# A nanobody against the phosphocarrier protein HPr

Target, HPr from Bacillales: MKEQSVIVQLESGLHARPASEFVSAAQRFSSKISLQVGDKTVDGKSILGILSLAVAKGTQVVVQADGQDEEEAVRALTSILASAQ

Starting nanobody (VHH): QVQLQQSGGGLVQAGGSLRLSCAASGRTSGPLIMGWFRQAPGKEREFVGGINWIINETTYADSVRGRFTISRDDAKATVYLQMNSLKPEDTAVYYCATGYVFDISTSPEDYDIWGQGTQVTVSS

The predicted pose of the binder on its target:
């Protein structure tokens, strides 16, 4: 398992379009993907799970991946969250 | 493991067109971007353009903007570089590459997997 903490730089956080983009990217990996904010952890491949976190710009999140491509998944998904989009 | 197989290329007169292809095999998931680079003899590899697979956005180097177009065919796992209005200075070996970063990068170091290269020669 691999995980990394990142501060969300997306202007709209993980709402609507950025959330769907994150889920689409997460679904490209075979690893189990989880996103943790505080004590809440959700499936990173679930649009409803992601939206339930109500992540805003500046929120610290932990991206977790467990599987064959876990290192690539953590790198790719944190790069989305750190994007200035 | 992803491998990139390039095709297309060749000799063309100035003003002509060529389409390069970059087909991914073994690809199932993962890479977020595809970039095109080129290298002329005695020069460093330079960015030509790229595409983000997630949002389908493209970026081009200023020297090719308006003349080159990147497109994709998801069913064939293939990305194309359509090169129009070719000039002798476009002569180079063209490479496709893919990586795991979200923003399209002009830096070769951000790309993990590279195609074998294809020669494009534009005669005056």
């Amino acid at each position: 398992m691999k995980e990394q903490s990142v501060i969300v730089q997306l202007e709209s956080g993980l709402h609507a379009r950025p959330a769907s983009e994150f889920v689409s990217a997460a679904q490209r990996f075979s690893s189990k993907i989880s996103l943790q904010v505080g004590d809440k952890t959700v499936d990173g491949k679930s649009i409803l799970g992601i939206l339930s976190l109500a992540v805003a710009k500046g929120t610290q999140v932990v991206v977790q991946a467990d599987g064959q491509d876990e290192e690539e998944a953590v790198r790719a998904l944190t790069s989305i969250l750190a994007s200035a989009q | 493991q992803v491998q990139l197989q390039q095709s297309g290329g060749g000799l063309v007169q100035a003003g002509g067109s060529l389409r390069l292809s970059c087909a991914a095999s073994g690809r199932t998931s993962g890479p977020l971007i595809m970039g095109w680079f080129r290298q002329a003899p005695g020069k460093e590899r330079e960015f030509v353009g790229g595409i983000n697979w997630i949002i389908n956005e493209t970026t081009y180097a200023d020297s090719v903007r308006g003349r080159f177009t990147i497109s994709r065919d998801d069913a064939k796992a293939t990305v194309y570089l359509q090169m129009n209005s070719l000039k002798p200075e476009d002569t180079a070996v063209y490479y496709c590459a893919t990586g795991y970063v979200f923003d399209i990068s002009t830096s070769p170091e951000d790309y993990d997997i590279w195609g074998q290269g294809t020669q494009v020669t534009v005669s005056s």

The site is largely helical, taking in HPr Arg17, Glu21, Ser24, Ala25 and Arg28 on one stretch and Glu72, Arg75, Ala76, Ser79 and Ile80 on another. Loops contribute Phe29, Gln68, Asp69 and the C-terminal Ser83 to Gln85. Initially, the nanobody's CDR1 meets HPr Arg28, Ala76 and Ile80, CDR2 lies near HPr Glu21, and CDR3 reaches from HPr Phe29 to the C-terminus.

All structures and outcomes here come from computational prediction, and none from experiment. Each variant is built on and compared with the reference, the best design so far. Numbering is sequential along each chain. Target residues carry the prefix HPr, and all others belong to the nanobody.

## CDR3 and the neighboring loops

I55S/F102Y/D110K is expected to enhance affinity greatly and becomes the reference. In CDR3, Phe102 lies against HPr Ile80 and Gln85, with a backbone hydrogen bond to HPr Ser79. Tyr102 keeps these, extends its packing to HPr Glu21, Ser79 and Ser83, and hydrogen-bonds to HPr Glu21 and Gln85. Ser55 gives up most of the contact Ile55 has with HPr Glu21, and position 110 has no steady partner before or after. The tyrosine hydroxyl is the likeliest contributor, though it is not tested alone.

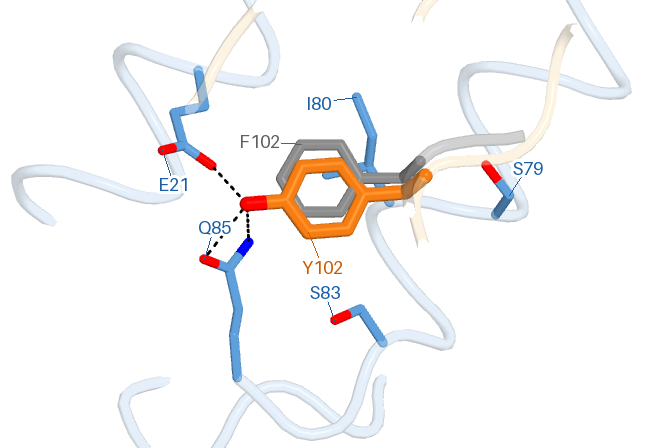
F102Y beside HPr Glu21, Ser79, Ile80, Ser83 and Gln85, with the old side chain in gray, the new one in orange and target residues in blue. Dashes in these pictures mark polar contacts in a single prediction; some don't hold up in repeat predictions, and the text doesn't count them.

I54T/Y102R/D103E is computed to be strongly unfavorable, and no reliable binding mode emerges. Thr54 offers less nonpolar surface than the isoleucine resting on HPr Glu21 and Ala25, while Arg102 puts a flexible, charged chain where a ring covers HPr Ile80. Either could matter more than lengthening Asp103, which only grazes HPr Ser83.

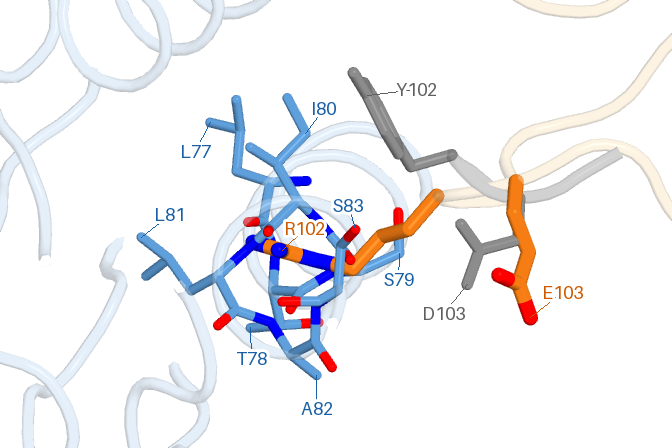
Y102R and D103E laid onto the earlier design's pose, near HPr Leu77 to Ser83.

R27Q/Y100I/Y102V is also expected to hurt badly, leaving the nanobody's placement uncertain. In the reference, Arg27 of CDR1 forms a salt bridge with HPr Asp69, and Tyr100 spreads over HPr Phe29, Glu72, Arg75 and Ala76. Glutamine lacks the charge, and the branched replacements probably cannot cover what the two tyrosines do.

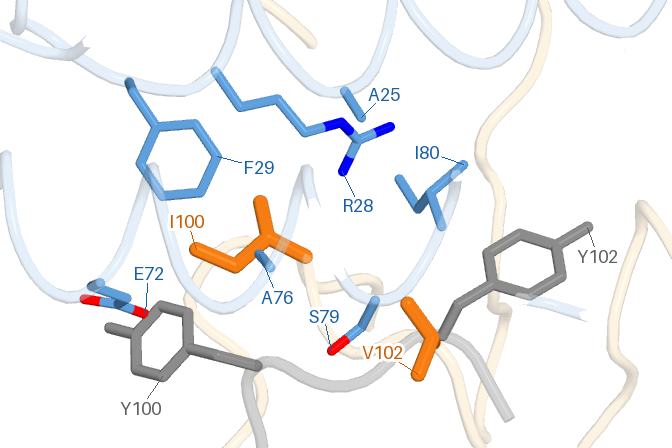
Y100I and Y102V with HPr Ala25, Arg28, Phe29, Glu72, Ala76, Ser79 and Ile80.

## The periphery and the polar contacts

W53L/V101I is expected to enhance affinity, and both substitutions are carried forward. Old and new residues alike only brush the target, position 53 in CDR2 at HPr Arg28 and position 101 in CDR3 at HPr Ser79. The contacts do not explain the gain, especially as nanobody Arg72 now approaches the like-charged HPr Arg28.

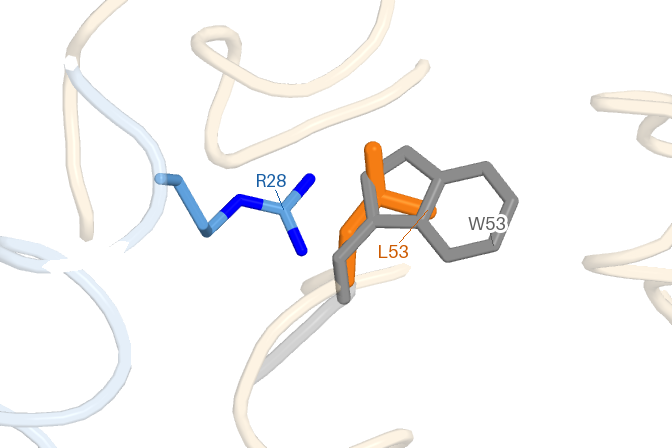
W53L next to HPr Arg28.

Y102F/D112E is computed to be unfavorable. Phe102 still lies against HPr Glu21, Ser79 and Ile80, but loses the hydrogen bonds to HPr Glu21 and Gln85 and its packing at the C-terminus. Glu112 preserves the salt bridge from Asp112 to HPr Arg75, although Tyr100 loses contact with that arginine. The missing hydroxyl is a plausible cause, consistent with the first variant.

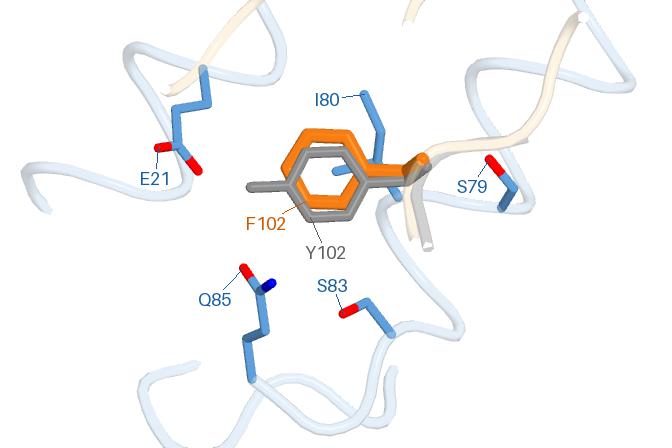
Y102F among HPr Glu21, Ser79, Ile80, Ser83 and Gln85.

E57G/D103E leaves predicted affinity about the same, so the reference stands. Gly57 in CDR2 gives up a salt bridge to HPr Arg17, and Glu103 trades a hydrogen bond to HPr Ser83 for slight contact with HPr Ser83 and Ala84. Neither polar link appears essential, perhaps because water can satisfy the freed groups.

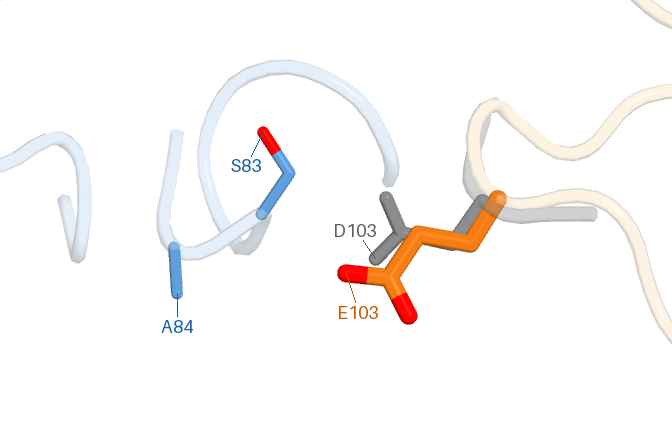
D103E beside HPr Ser83 and Ala84.

S55Y/Y102R/D112T is expected to reduce affinity sharply, and the complex cannot be modelled with confidence. The variant replaces the ring at 102, removes the charge that pairs with HPr Arg75, and adds bulk where Ser55 skims HPr Arg17 and Glu21. Arginine could in principle pair with HPr Glu21, but neither variant carrying Arg102 suggests a benefit.

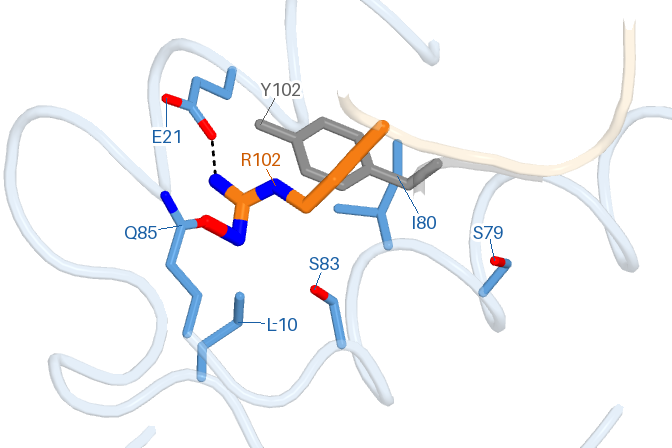
Y102R with HPr Leu10, Glu21, Ser79, Ile80, Ser83 and Gln85.

For I101T/D112T, the computed effect is strongly unfavorable. Thr101 stays as marginal to HPr Ser79 as Ile101, while the short, neutral Thr112 loses the salt bridge to HPr Arg75. Hydrogen bonds from Ser29 to HPr Arg28 and from Asp103 to HPr Ser83 also go. The lost charge pair is the most direct explanation, though a polar residue at 101 might unsettle the loop.

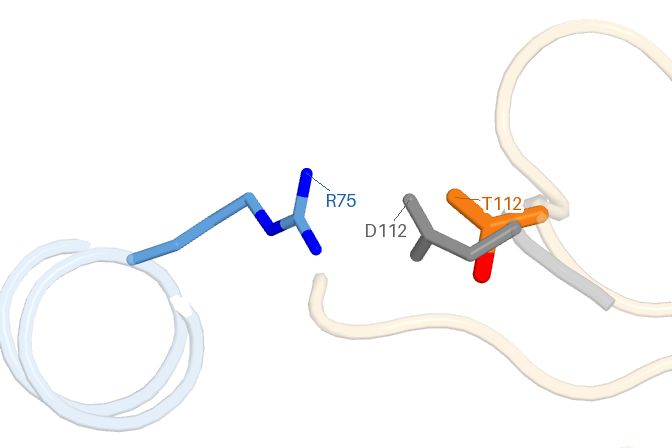
D112T next to HPr Arg75.

## The patch around HPr Phe29, Ala76 and Ile80

L32W/Y100A/D103L is expected to hurt severely and yields no dependable model of the complex. Leu32 in CDR1 sits against HPr Ala76 and Ile80, where tryptophan may be too large. Ala100 removes the ring that covers HPr Phe29, Glu72 and Arg75, and the side chain of Leu103 cannot hydrogen-bond to HPr Ser83.

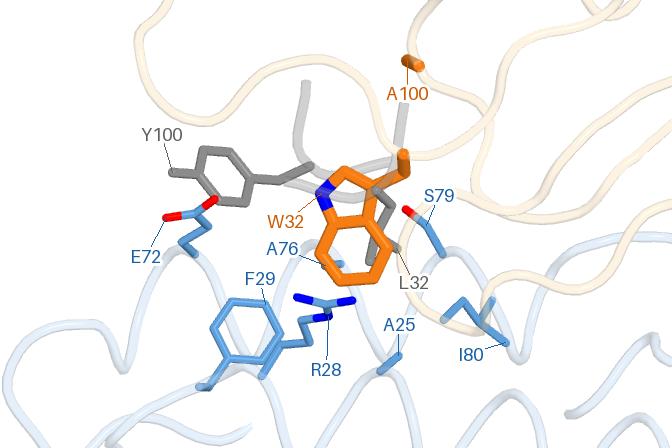
L32W and Y100A with HPr Ala25, Arg28, Phe29, Glu72, Ala76, Ser79 and Ile80.

A large drop in affinity is predicted for S55A/Y102T/D103E, again without a settled binding mode. Ser55 has little contact to lose, and Glu103 is tolerated alongside Gly57, so suspicion falls on Thr102. It has a hydroxyl, but is probably too short to cover HPr Ile80 and reach HPr Glu21.

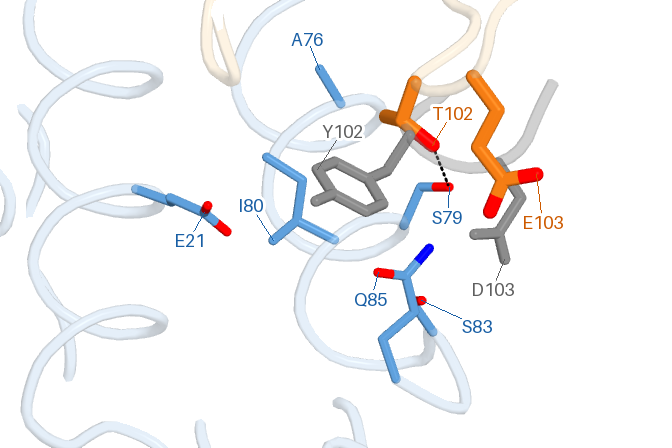
Y102T and D103E with HPr Glu21, Ala76, Ser79, Ile80, Ser83 and Gln85.

L32F/S55G/Y100F is computed to be very unfavorable, and its docking is uncertain. Phe32 may crowd HPr Ala76 and Ile80, as proposed for tryptophan. Gly55 could loosen CDR2, and Phe100 drops a hydroxyl from the ring beside HPr Glu72 and Arg75. Their separate effects are unknown.

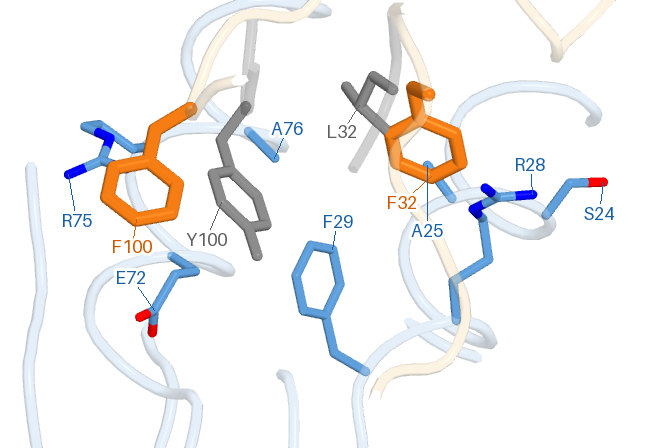
L32F and Y100F laid onto the earlier design's pose, near HPr Ser24, Ala25, Arg28, Phe29, Glu72, Arg75 and Ala76.

## Around HPr Arg28 and Arg75

S29A/P31L, in CDR1, is expected to reduce affinity. Ala29 still touches HPr Arg28 but lacks the hydrogen bonds Ser29 makes there, whereas Leu31 retains the backbone bond of Pro31 to the same arginine. Tyr100 also leaves HPr Phe29, and Tyr102 loses packing with HPr Glu21 and its bond to HPr Gln85. The serine may help hold the whole interface in register.

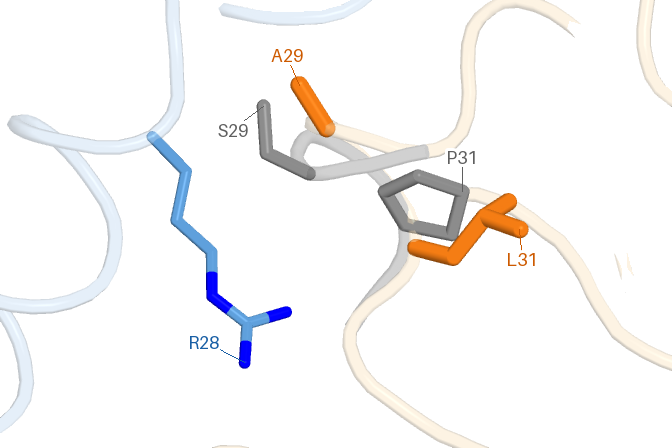
S29A and P31L beside HPr Arg28.

I54D/D103V/D112T is expected to hurt greatly, with no trustworthy placement on the target. Ile54 rests on HPr Glu21, Ala25 and Arg28, so aspartate would shed nonpolar contact and could be repelled by the glutamate. The other substitutions remove the side chains that bond to HPr Ser83 and Arg75.

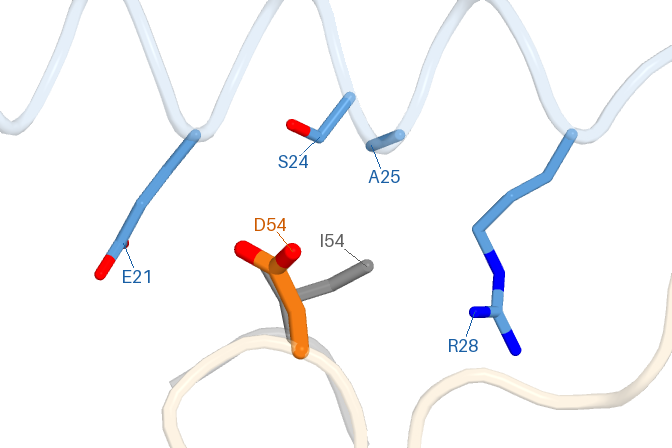
I54D laid onto the earlier design's pose, near HPr Glu21, Ser24, Ala25 and Arg28.

Y100H/D112H is computed to be strongly unfavorable. The smaller ring of His100 keeps contact with HPr Arg75 but not HPr Phe29 or Glu72, and His112 has no lasting partner in place of the salt bridge. Ser29 gains contact with HPr Phe29 but loses its bond to the HPr Arg28 backbone. Weakening two neighboring CDR3 contacts together probably accounts for the decline.

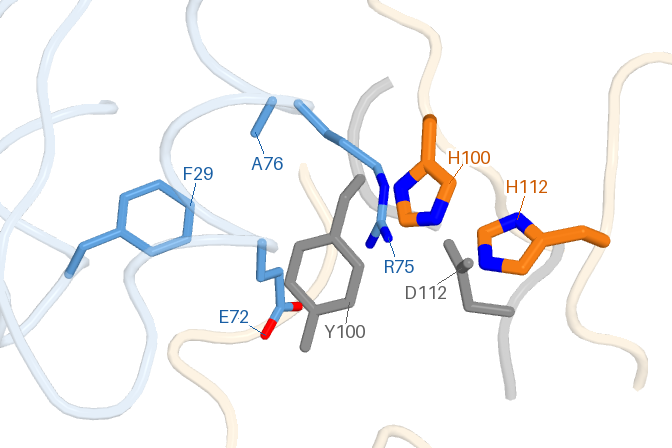
Y100H and D112H with HPr Phe29, Glu72, Arg75 and Ala76.

## CDR1 and CDR3 across the site

P31Y/N56G/T106S is expected to help and becomes the reference. Tyr31 only grazes HPr Arg28, giving up the backbone bond of Pro31, and positions 56 and 106 make no steady contact before or after. Elsewhere, Arg27 gains a hydrogen bond to the HPr Gln68 backbone, Ser29 meets HPr Phe29, and Leu32 meets HPr Arg28. Nanobody Arg72 withdraws from HPr Arg28, while Tyr100 leaves HPr Phe29 and Glu72. The benefit may come indirectly, from a reseated CDR1.

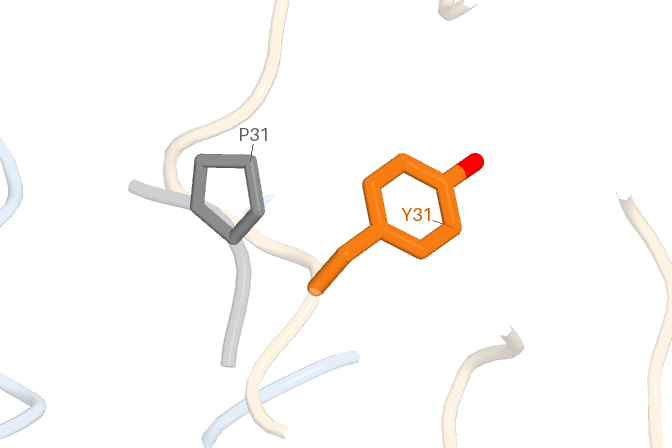
P31Y, with no target residue close enough to be drawn.

G30S/Y100L/Y102T is expected to reduce affinity steeply, and no convincing complex results. Ser30 adds a side chain where glycine skims HPr Phe29, Glu72 and Ala76. Both tyrosines go as well, Tyr100 from HPr Arg75 and Ala76, and Tyr102 from HPr Glu21, Ile80 and the C-terminus. Smaller residues probably cannot replace their broad surfaces.

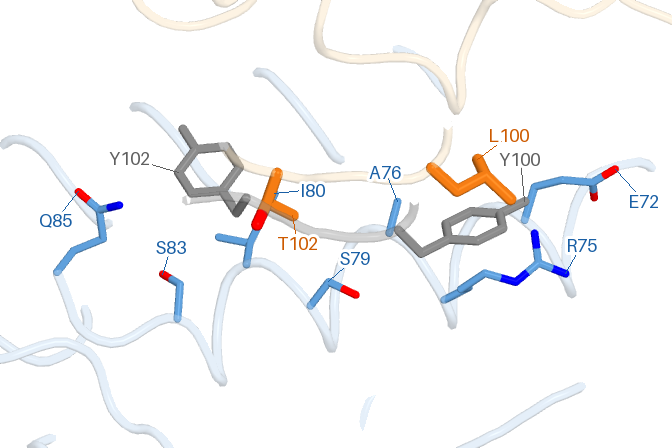
Y100L and Y102T with HPr Glu72, Arg75, Ala76, Ser79, Ile80, Ser83 and Gln85.

R27K/Y31T is computed to be highly unfavorable. Arg27 now forms a salt bridge with HPr Glu72 besides bonding to the HPr Gln68 backbone, whereas Lys27 merely brushes HPr Gln68. Thr31 recovers a backbone bond to HPr Arg28, but Ser29 loses its own and Leu32 pulls away from that residue. Positive charge alone seems insufficient at 27, perhaps because arginine's broad guanidinium can engage several partners.

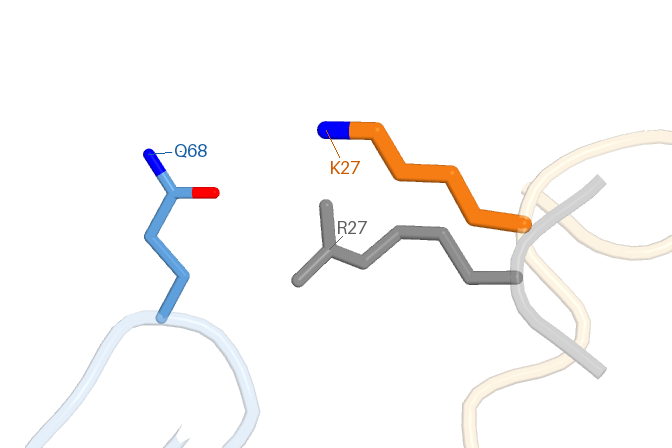
R27K near HPr Gln68, with the old binder laid onto the new pose.

S55V/Y102F/D103L is expected to hurt substantially. Val55 gains packing against HPr Glu21, but Phe102 cannot hydrogen-bond to that glutamate. Leu103 keeps only packing with HPr Ser83, where Asp103 bonds to HPr Ser83, Gln85 and the Ala84 backbone. Nonpolar contact appears to be a poor exchange for these bonds, even with Glu57 regaining its salt bridge to HPr Arg17.

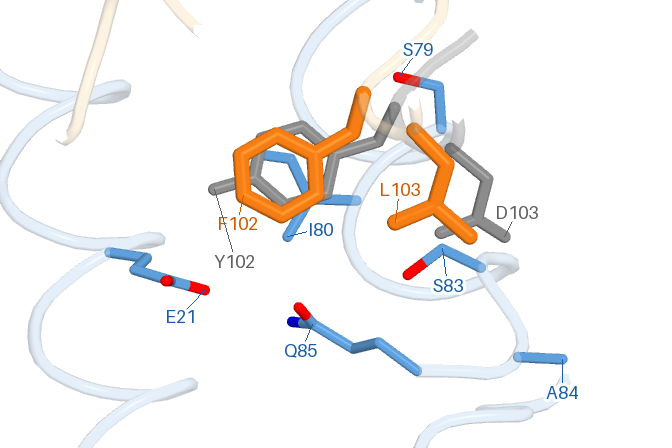
Y102F and D103L with HPr Glu21, Ser79, Ile80, Ser83, Ala84 and Gln85.

## The interface as a whole

The best design carries P31Y/W53L/I55S/N56G/V101I/F102Y/T106S/D110K. Its interface is confidently modelled, and it is expected to bind far more strongly than the starting nanobody.

Final sequence: QVQLQQSGGGLVQAGGSLRLSCAASGRTSGYLIMGWFRQAPGKEREFVGGINLISGETTYADSVRGRFTISRDDAKATVYLQMNSLKPEDTAVYYCATGYIYDISSSPEKYDIWGQGTQVTVSS

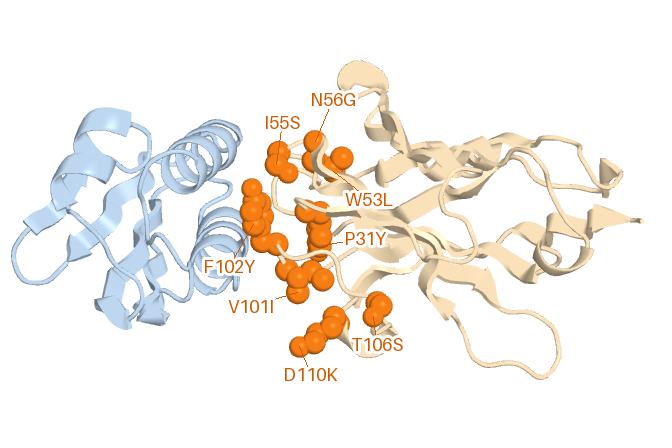
The final complex, with HPr in pale blue, the nanobody in pale orange and side chains that differ from the start as orange spheres.

Every variant combines substitutions, so preferences at single positions are inferences. In CDR3, the predictions favor tyrosine at 102, with its ring on HPr Ile80 and its hydroxyl available to HPr Glu21, and tyrosine at 100 against HPr Arg75 and Ala76. An acidic residue suits 103, beside the polar HPr C-terminus. Asp112 is also worth keeping, although its salt bridge to HPr Arg75 is not among the final model's steady contacts.

In CDR1 and CDR2, they favor arginine at 27 for HPr Gln68 and Glu72, serine at 29 beside HPr Arg28, and medium-sized aliphatic residues at 32 and 54 over HPr Ala76, Ile80 and Ala25. They argue against replacing either CDR3 tyrosine, placing an aromatic residue at 32, making 54 polar, making 103 nonpolar or removing the charge at 112.